# Substitutions in a nanobody directed at a Tannerella forsythia DUF1778 protein

The surface covered by the nanobody was largely helical, with nonpolar side chains set among acidic and basic ones and a loop tyrosine alongside. It belonged to a DUF1778 domain-containing protein from Tannerella forsythia.

Target sequence: MDIVKIKENAGERVVLALEPSEAVKLANILDFACYNNAKISDDSRRFVKEVVRSAAKLEKAIKSGWL

Starting nanobody: QVQLVESGGGSVQAGGSLRLSCAASGRTSSIEVMAWFRQAPGKERENVAVINLNGGSTYYAESVKGRFTISRDNAKNTVYLQMNSLKPEDTAVYYCAARDSRFMFLTEPEDFDYWGQGTQVTVSS

Residues are numbered sequentially along each chain, without an antibody numbering scheme. The binder approached mainly through CDR3, with CDR2 reaching the target's Y35. All structures and outcomes were computational predictions, untested by experiment. Each mutant was compared with the parent sequence, the best design at that point.

## F105→H

F105→H in CDR3 gave a poorer predicted binder. The phenylalanine had rested against the target's C34, Y35, R45, V48 and K49, its backbone hydrogen-bonded to D31. The mutant could not be placed reliably, perhaps because histidine was too polar for this pocket.

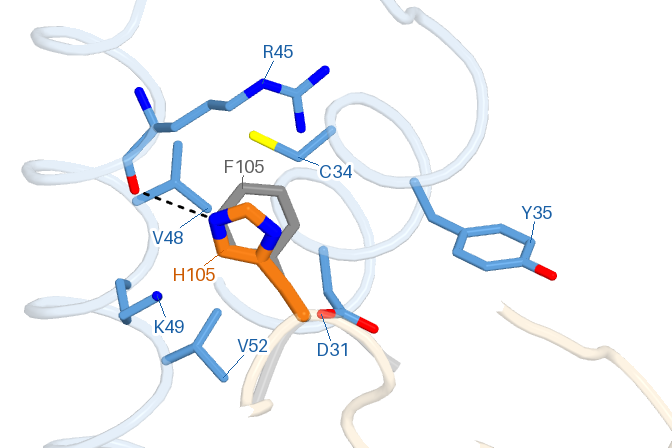
F105→H near target D31, Y35 and V48, with the old side chain gray, the new one orange and target residues blue. These views use one predicted model apiece and draw its polar contacts as dashes; some don't hold up in repeat predictions, and the text doesn't count them.

## D113→N

Computed binding was essentially unchanged by D113→N, and the parent sequence was retained. The CDR3 aspartate had formed a salt bridge with the target's K60, which the neutral amide only grazed. That ion pair apparently contributed little.

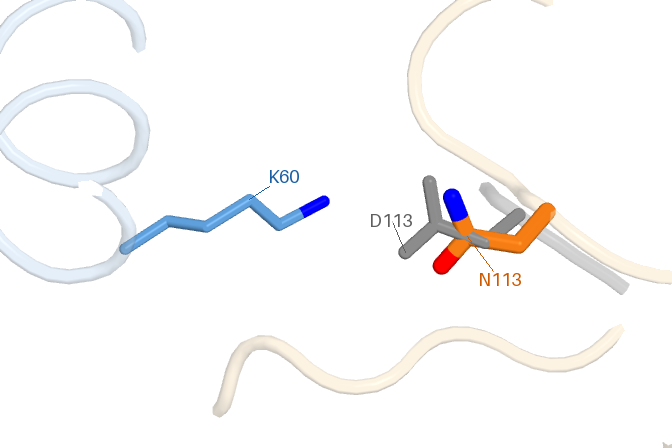
D113→N beside target K60.

## F105→R

The F105→R mutant was inferior by the score, and its binding mode was uncertain. Arginine would bring a positive charge to where the ring had lain against the target's R45 and K49, a plausible source of repulsion.

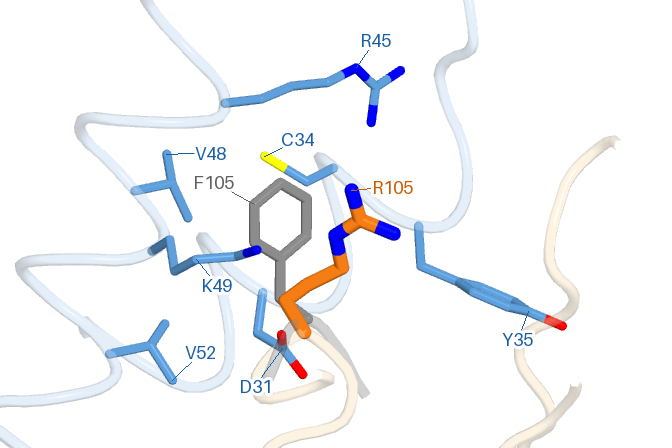
F105→R with target R45, V48 and K49.

## R102→M

R102→M produced a predicted loss. This CDR3 arginine had made a hydrogen bond to the target's N28 and a salt bridge to E59. Methionine's side chain could supply neither, which may explain why no dependable complex emerged.

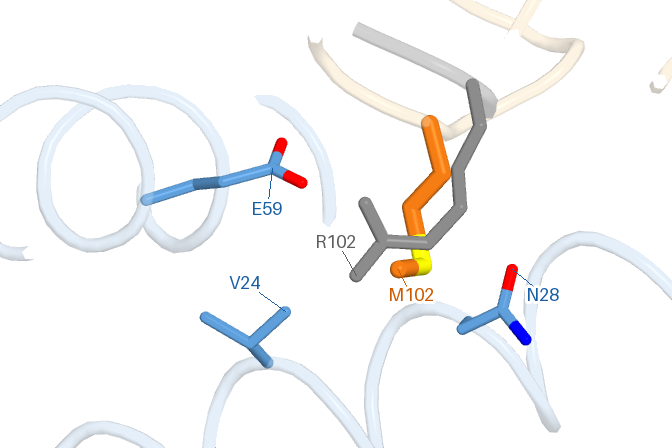
R102→M near target V24, N28 and E59.

## F103→W

The modelled interface improved with F103→W, and this mutant became the parent sequence. Like the phenylalanine, the tryptophan lay against the target's A27, N28, D31, V52 and A56, although the contact with A55 disappeared. Elsewhere, binder S57 now met target Y35, and binder F105 settled against D31. The broader ring may have covered this patch more fully and helped seat the CDR3 loop.

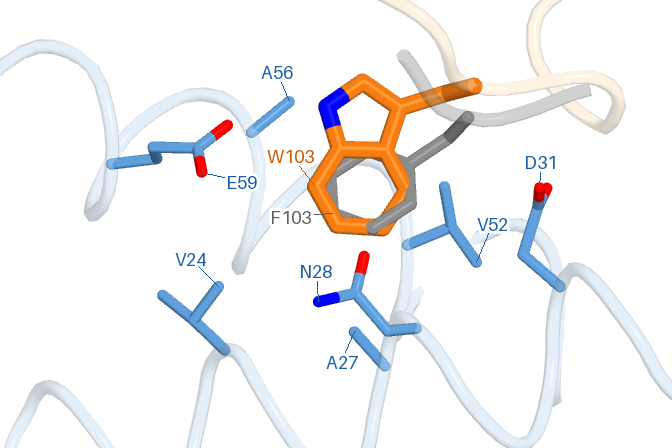
F103→W with target A27, N28, D31, V52 and A56.

## M104→Y

Computed binding went down with M104→Y. The CDR3 methionine had leaned on the target's Y35 while its backbone hydrogen-bonded to D31. The mutant had no well-defined placement, so crowding by the rigid ring remained only a conjecture.

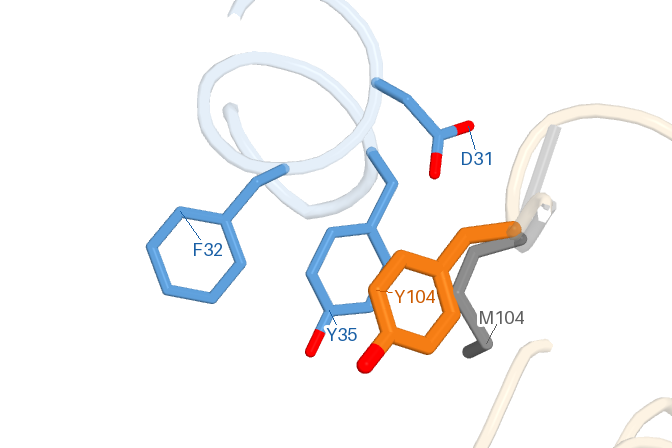
M104→Y near target D31, F32 and Y35.

## R102→N

R102→N yielded a poorer predicted binder. The short amide merely brushed the target's N28 and D31, losing both of the arginine's polar bonds. Binder W103 picked up contacts with V24 and A55 and a hydrogen bond to E59, but these apparently did not compensate.

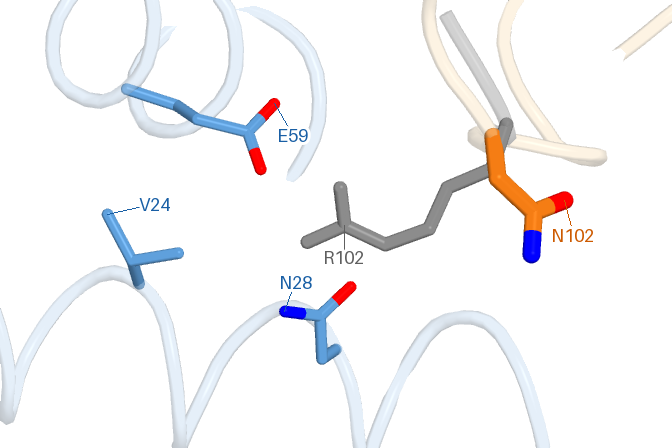
R102→N with target V24, N28 and E59.

## E108→D

E108→D made no appreciable difference to the score and was not adopted. The shorter CDR3 acid kept the salt bridge to the target's K49 and added one to R53. Either carboxylate seemed to suit this basic patch.

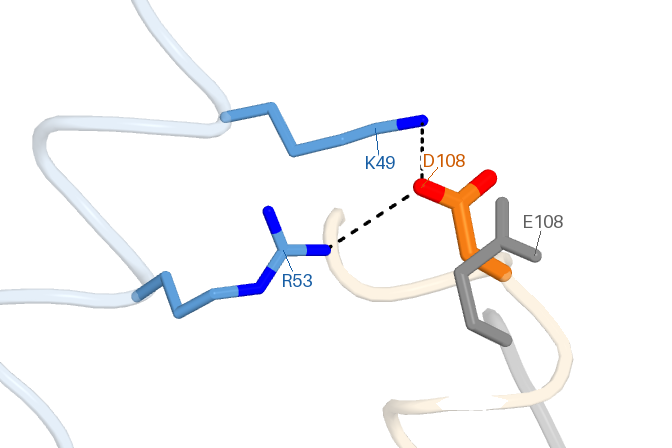
E108→D beside target K49 and R53.

## W103→L

A large predicted loss followed W103→L. The indole had stretched across the target from A27 and N28 to V52 and A56, whereas the leucine mutant found no convincing position. A smaller aliphatic group probably could not cover that area.

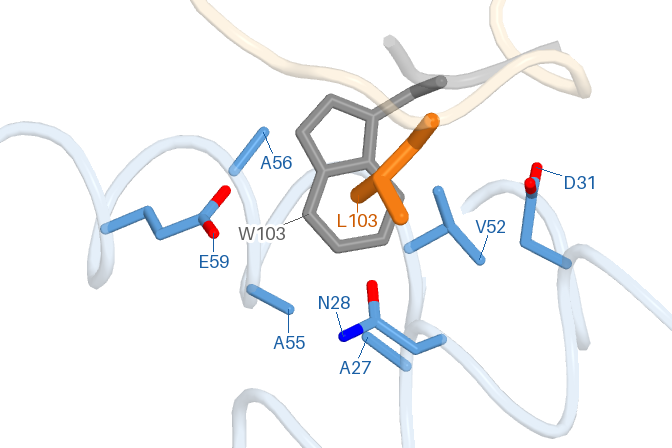
W103→L among target A27, N28, V52 and A56.

## F105→R in the W103 background

Introduced into the tryptophan-containing parent sequence, F105→R was far inferior by the score. Here the phenylalanine had also lain against the target's D31 and V52. The mutant again lacked a credible binding mode, consistent with charge being unwelcome near R45 and K49.

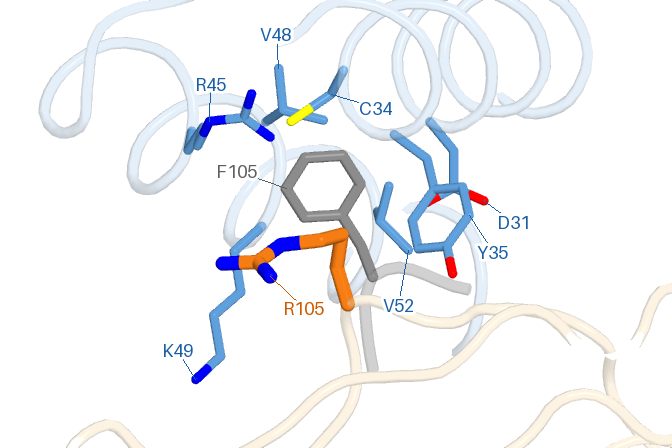
F105→R among target D31, R45, K49 and V52.

## W103→H

The modelled interface deteriorated sharply with W103→H, and the arrangement of the complex became uncertain. Histidine is aromatic but small and polar, presumably a poor cover for the target's A27, V52 and A56. Together with leucine, it suggested a need for both size and hydrophobicity.

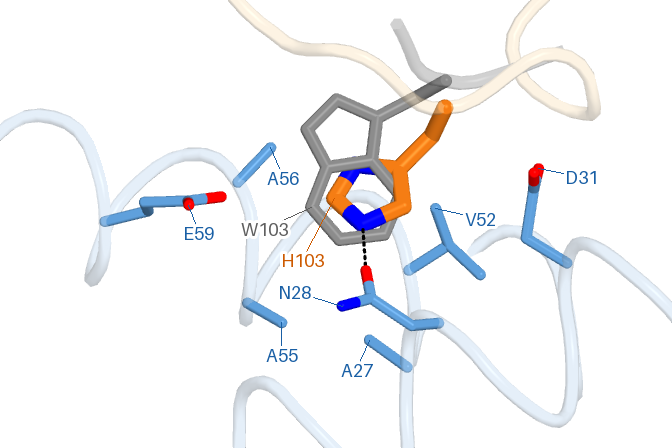
W103→H with target A27, V52 and A56.

## R102→I

Predicted binding fell with R102→I, which could not be placed with confidence. Like methionine, isoleucine offered no side-chain partner for the target's N28 or E59, the likely reason for the loss.

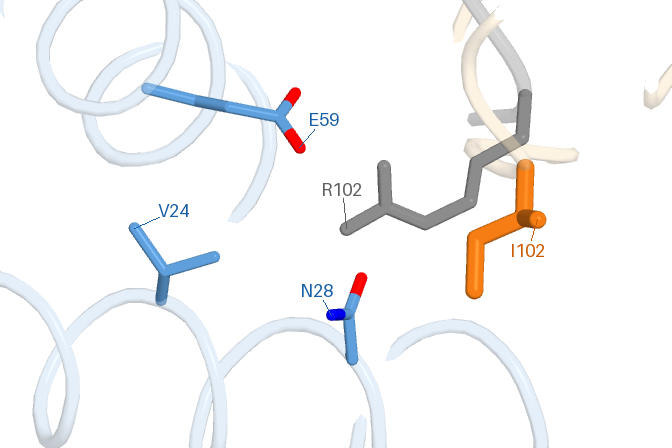
R102→I near target V24, N28 and E59.

## F105→M

F105→M gave a much better predicted binder and became the new parent sequence. Methionine kept the backbone hydrogen bond to the target's D31 and met the same residues as phenylalanine: D31, C34, Y35, R45, V48, K49 and V52. The contacts therefore did not explain the gain. Possibly a flexible, nonpolar chain followed the pocket's contours more closely than a rigid ring.

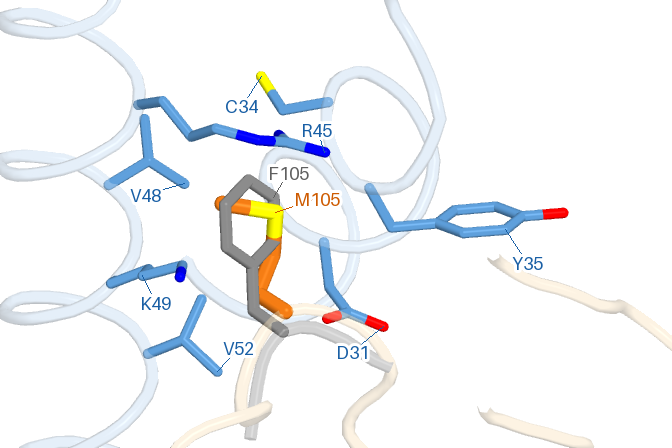
F105→M among target C34, Y35, V48 and V52.

## R102→P

Computed binding dropped steeply with R102→P. The arginine had bonded to the target's N28 and E59, despite lying near the like-charged K63, whereas proline made no persistent contact. Binder W103 exchanged its packing against N28 for a hydrogen bond and reached A55 and E59. Proline's backbone constraint may have compounded the loss of the arginine's bonds.

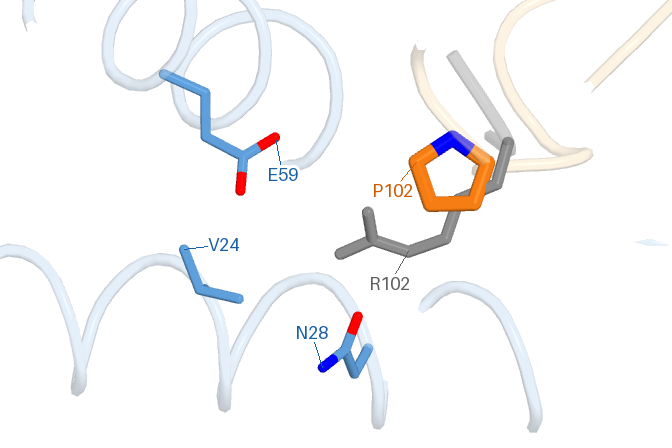
R102→P with target V24, N28 and E59.

## M105→G

M105→G caused a large predicted loss. The glycine backbone still hydrogen-bonded to the target's D31 and also reached Y35, but all the methionine's packing vanished. Binder W103 gained contacts with V24 and A55 and a hydrogen bond to E59. These additions seemed no replacement for a filled pocket.

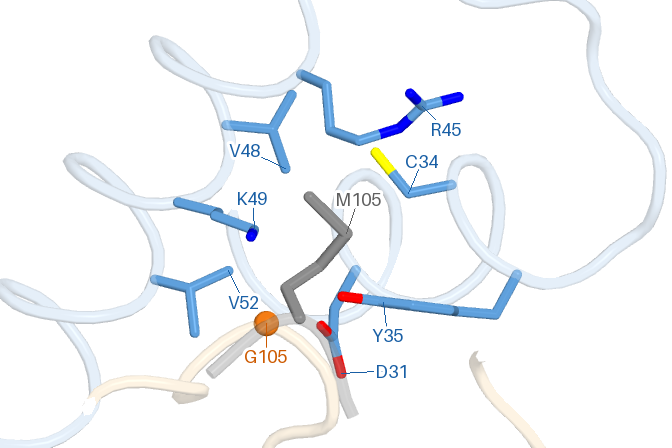
M105→G near target D31, Y35, V48 and V52.

## Y59→W

Y59→W in CDR2 left computed binding about level, so the tyrosine stayed. Both rings rested on the target's Y35, and although binder M105 lost contact with R45, that appeared to cost little.

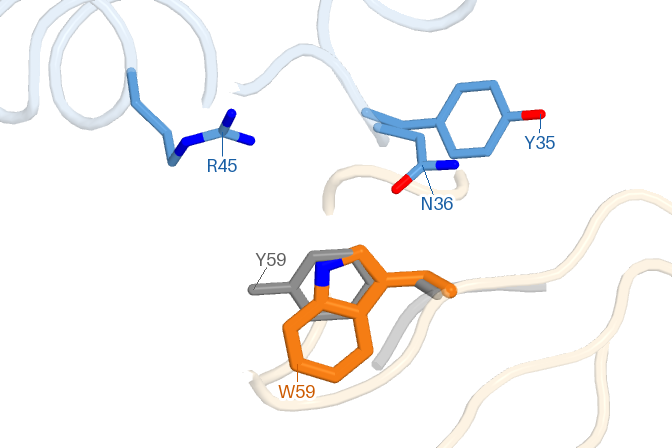
Y59→W beside target Y35, N36 and R45.

## Y59→I

The Y59→I mutant was a much poorer predicted binder. Isoleucine still touched the target's Y35, but binder M105 lost R45, V48 and V52. An aromatic ring here may have helped hold the nanobody at an angle that kept the methionine in its pocket.

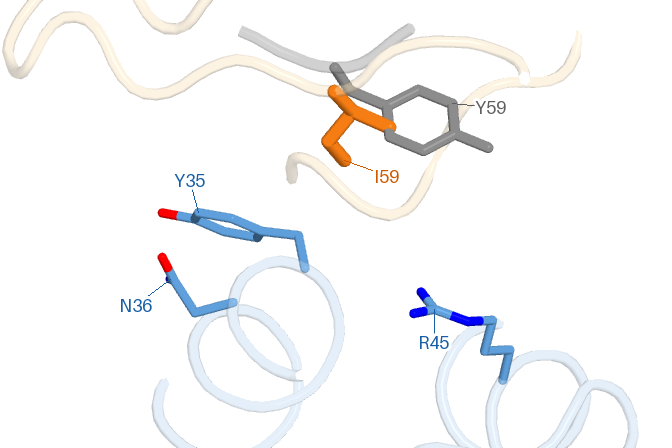
Y59→I with target Y35, N36 and R45.

## The resulting design

The best design carried F103→W + F105→M. It was a far better predicted binder than the starting nanobody, although its interface was modelled with only moderate confidence.

Final sequence: QVQLVESGGGSVQAGGSLRLSCAASGRTSSIEVMAWFRQAPGKERENVAVINLNGGSTYYAESVKGRFTISRDNAKNTVYLQMNSLKPEDTAVYYCAARDSRWMMLTEPEDFDYWGQGTQVTVSS

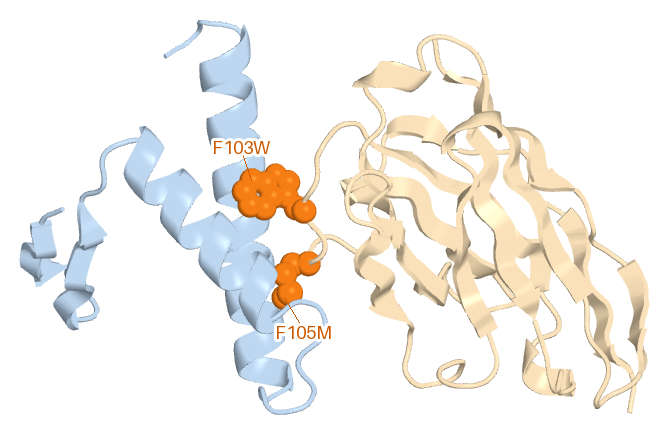
The final complex, with the target pale blue, the binder pale orange and the substituted side chains as orange spheres.

## What the predictions favored

The predictions favored a core built from binder positions 102 to 105. Position 102 did best as arginine, long and charged enough to engage the target's N28 and E59. Position 103 preferred a large aromatic, tryptophan above phenylalanine, over the target's A27, V52 and A56. Methionine was preferred to tyrosine at 104, and was the best residue tried at 105, in the pocket lined by the target's C34, Y35, V48 and V52. The backbone at both positions hydrogen-bonded to the target's D31.

Around this core, binder position 59 called for an aromatic ring against the target's Y35, to which binder S57 also hydrogen-bonded. Binder L106, T107 and acids at 108 and 111 engaged the target's K49, V52 and R53. Of these, only 108 was varied, and it accepted either acid, while the charge at binder position 113 appeared dispensable.

The predictions argued against uncharged replacements at binder position 102, smaller side chains at 103 and isoleucine at 59, and against making position 105 polar or charged or removing its side chain.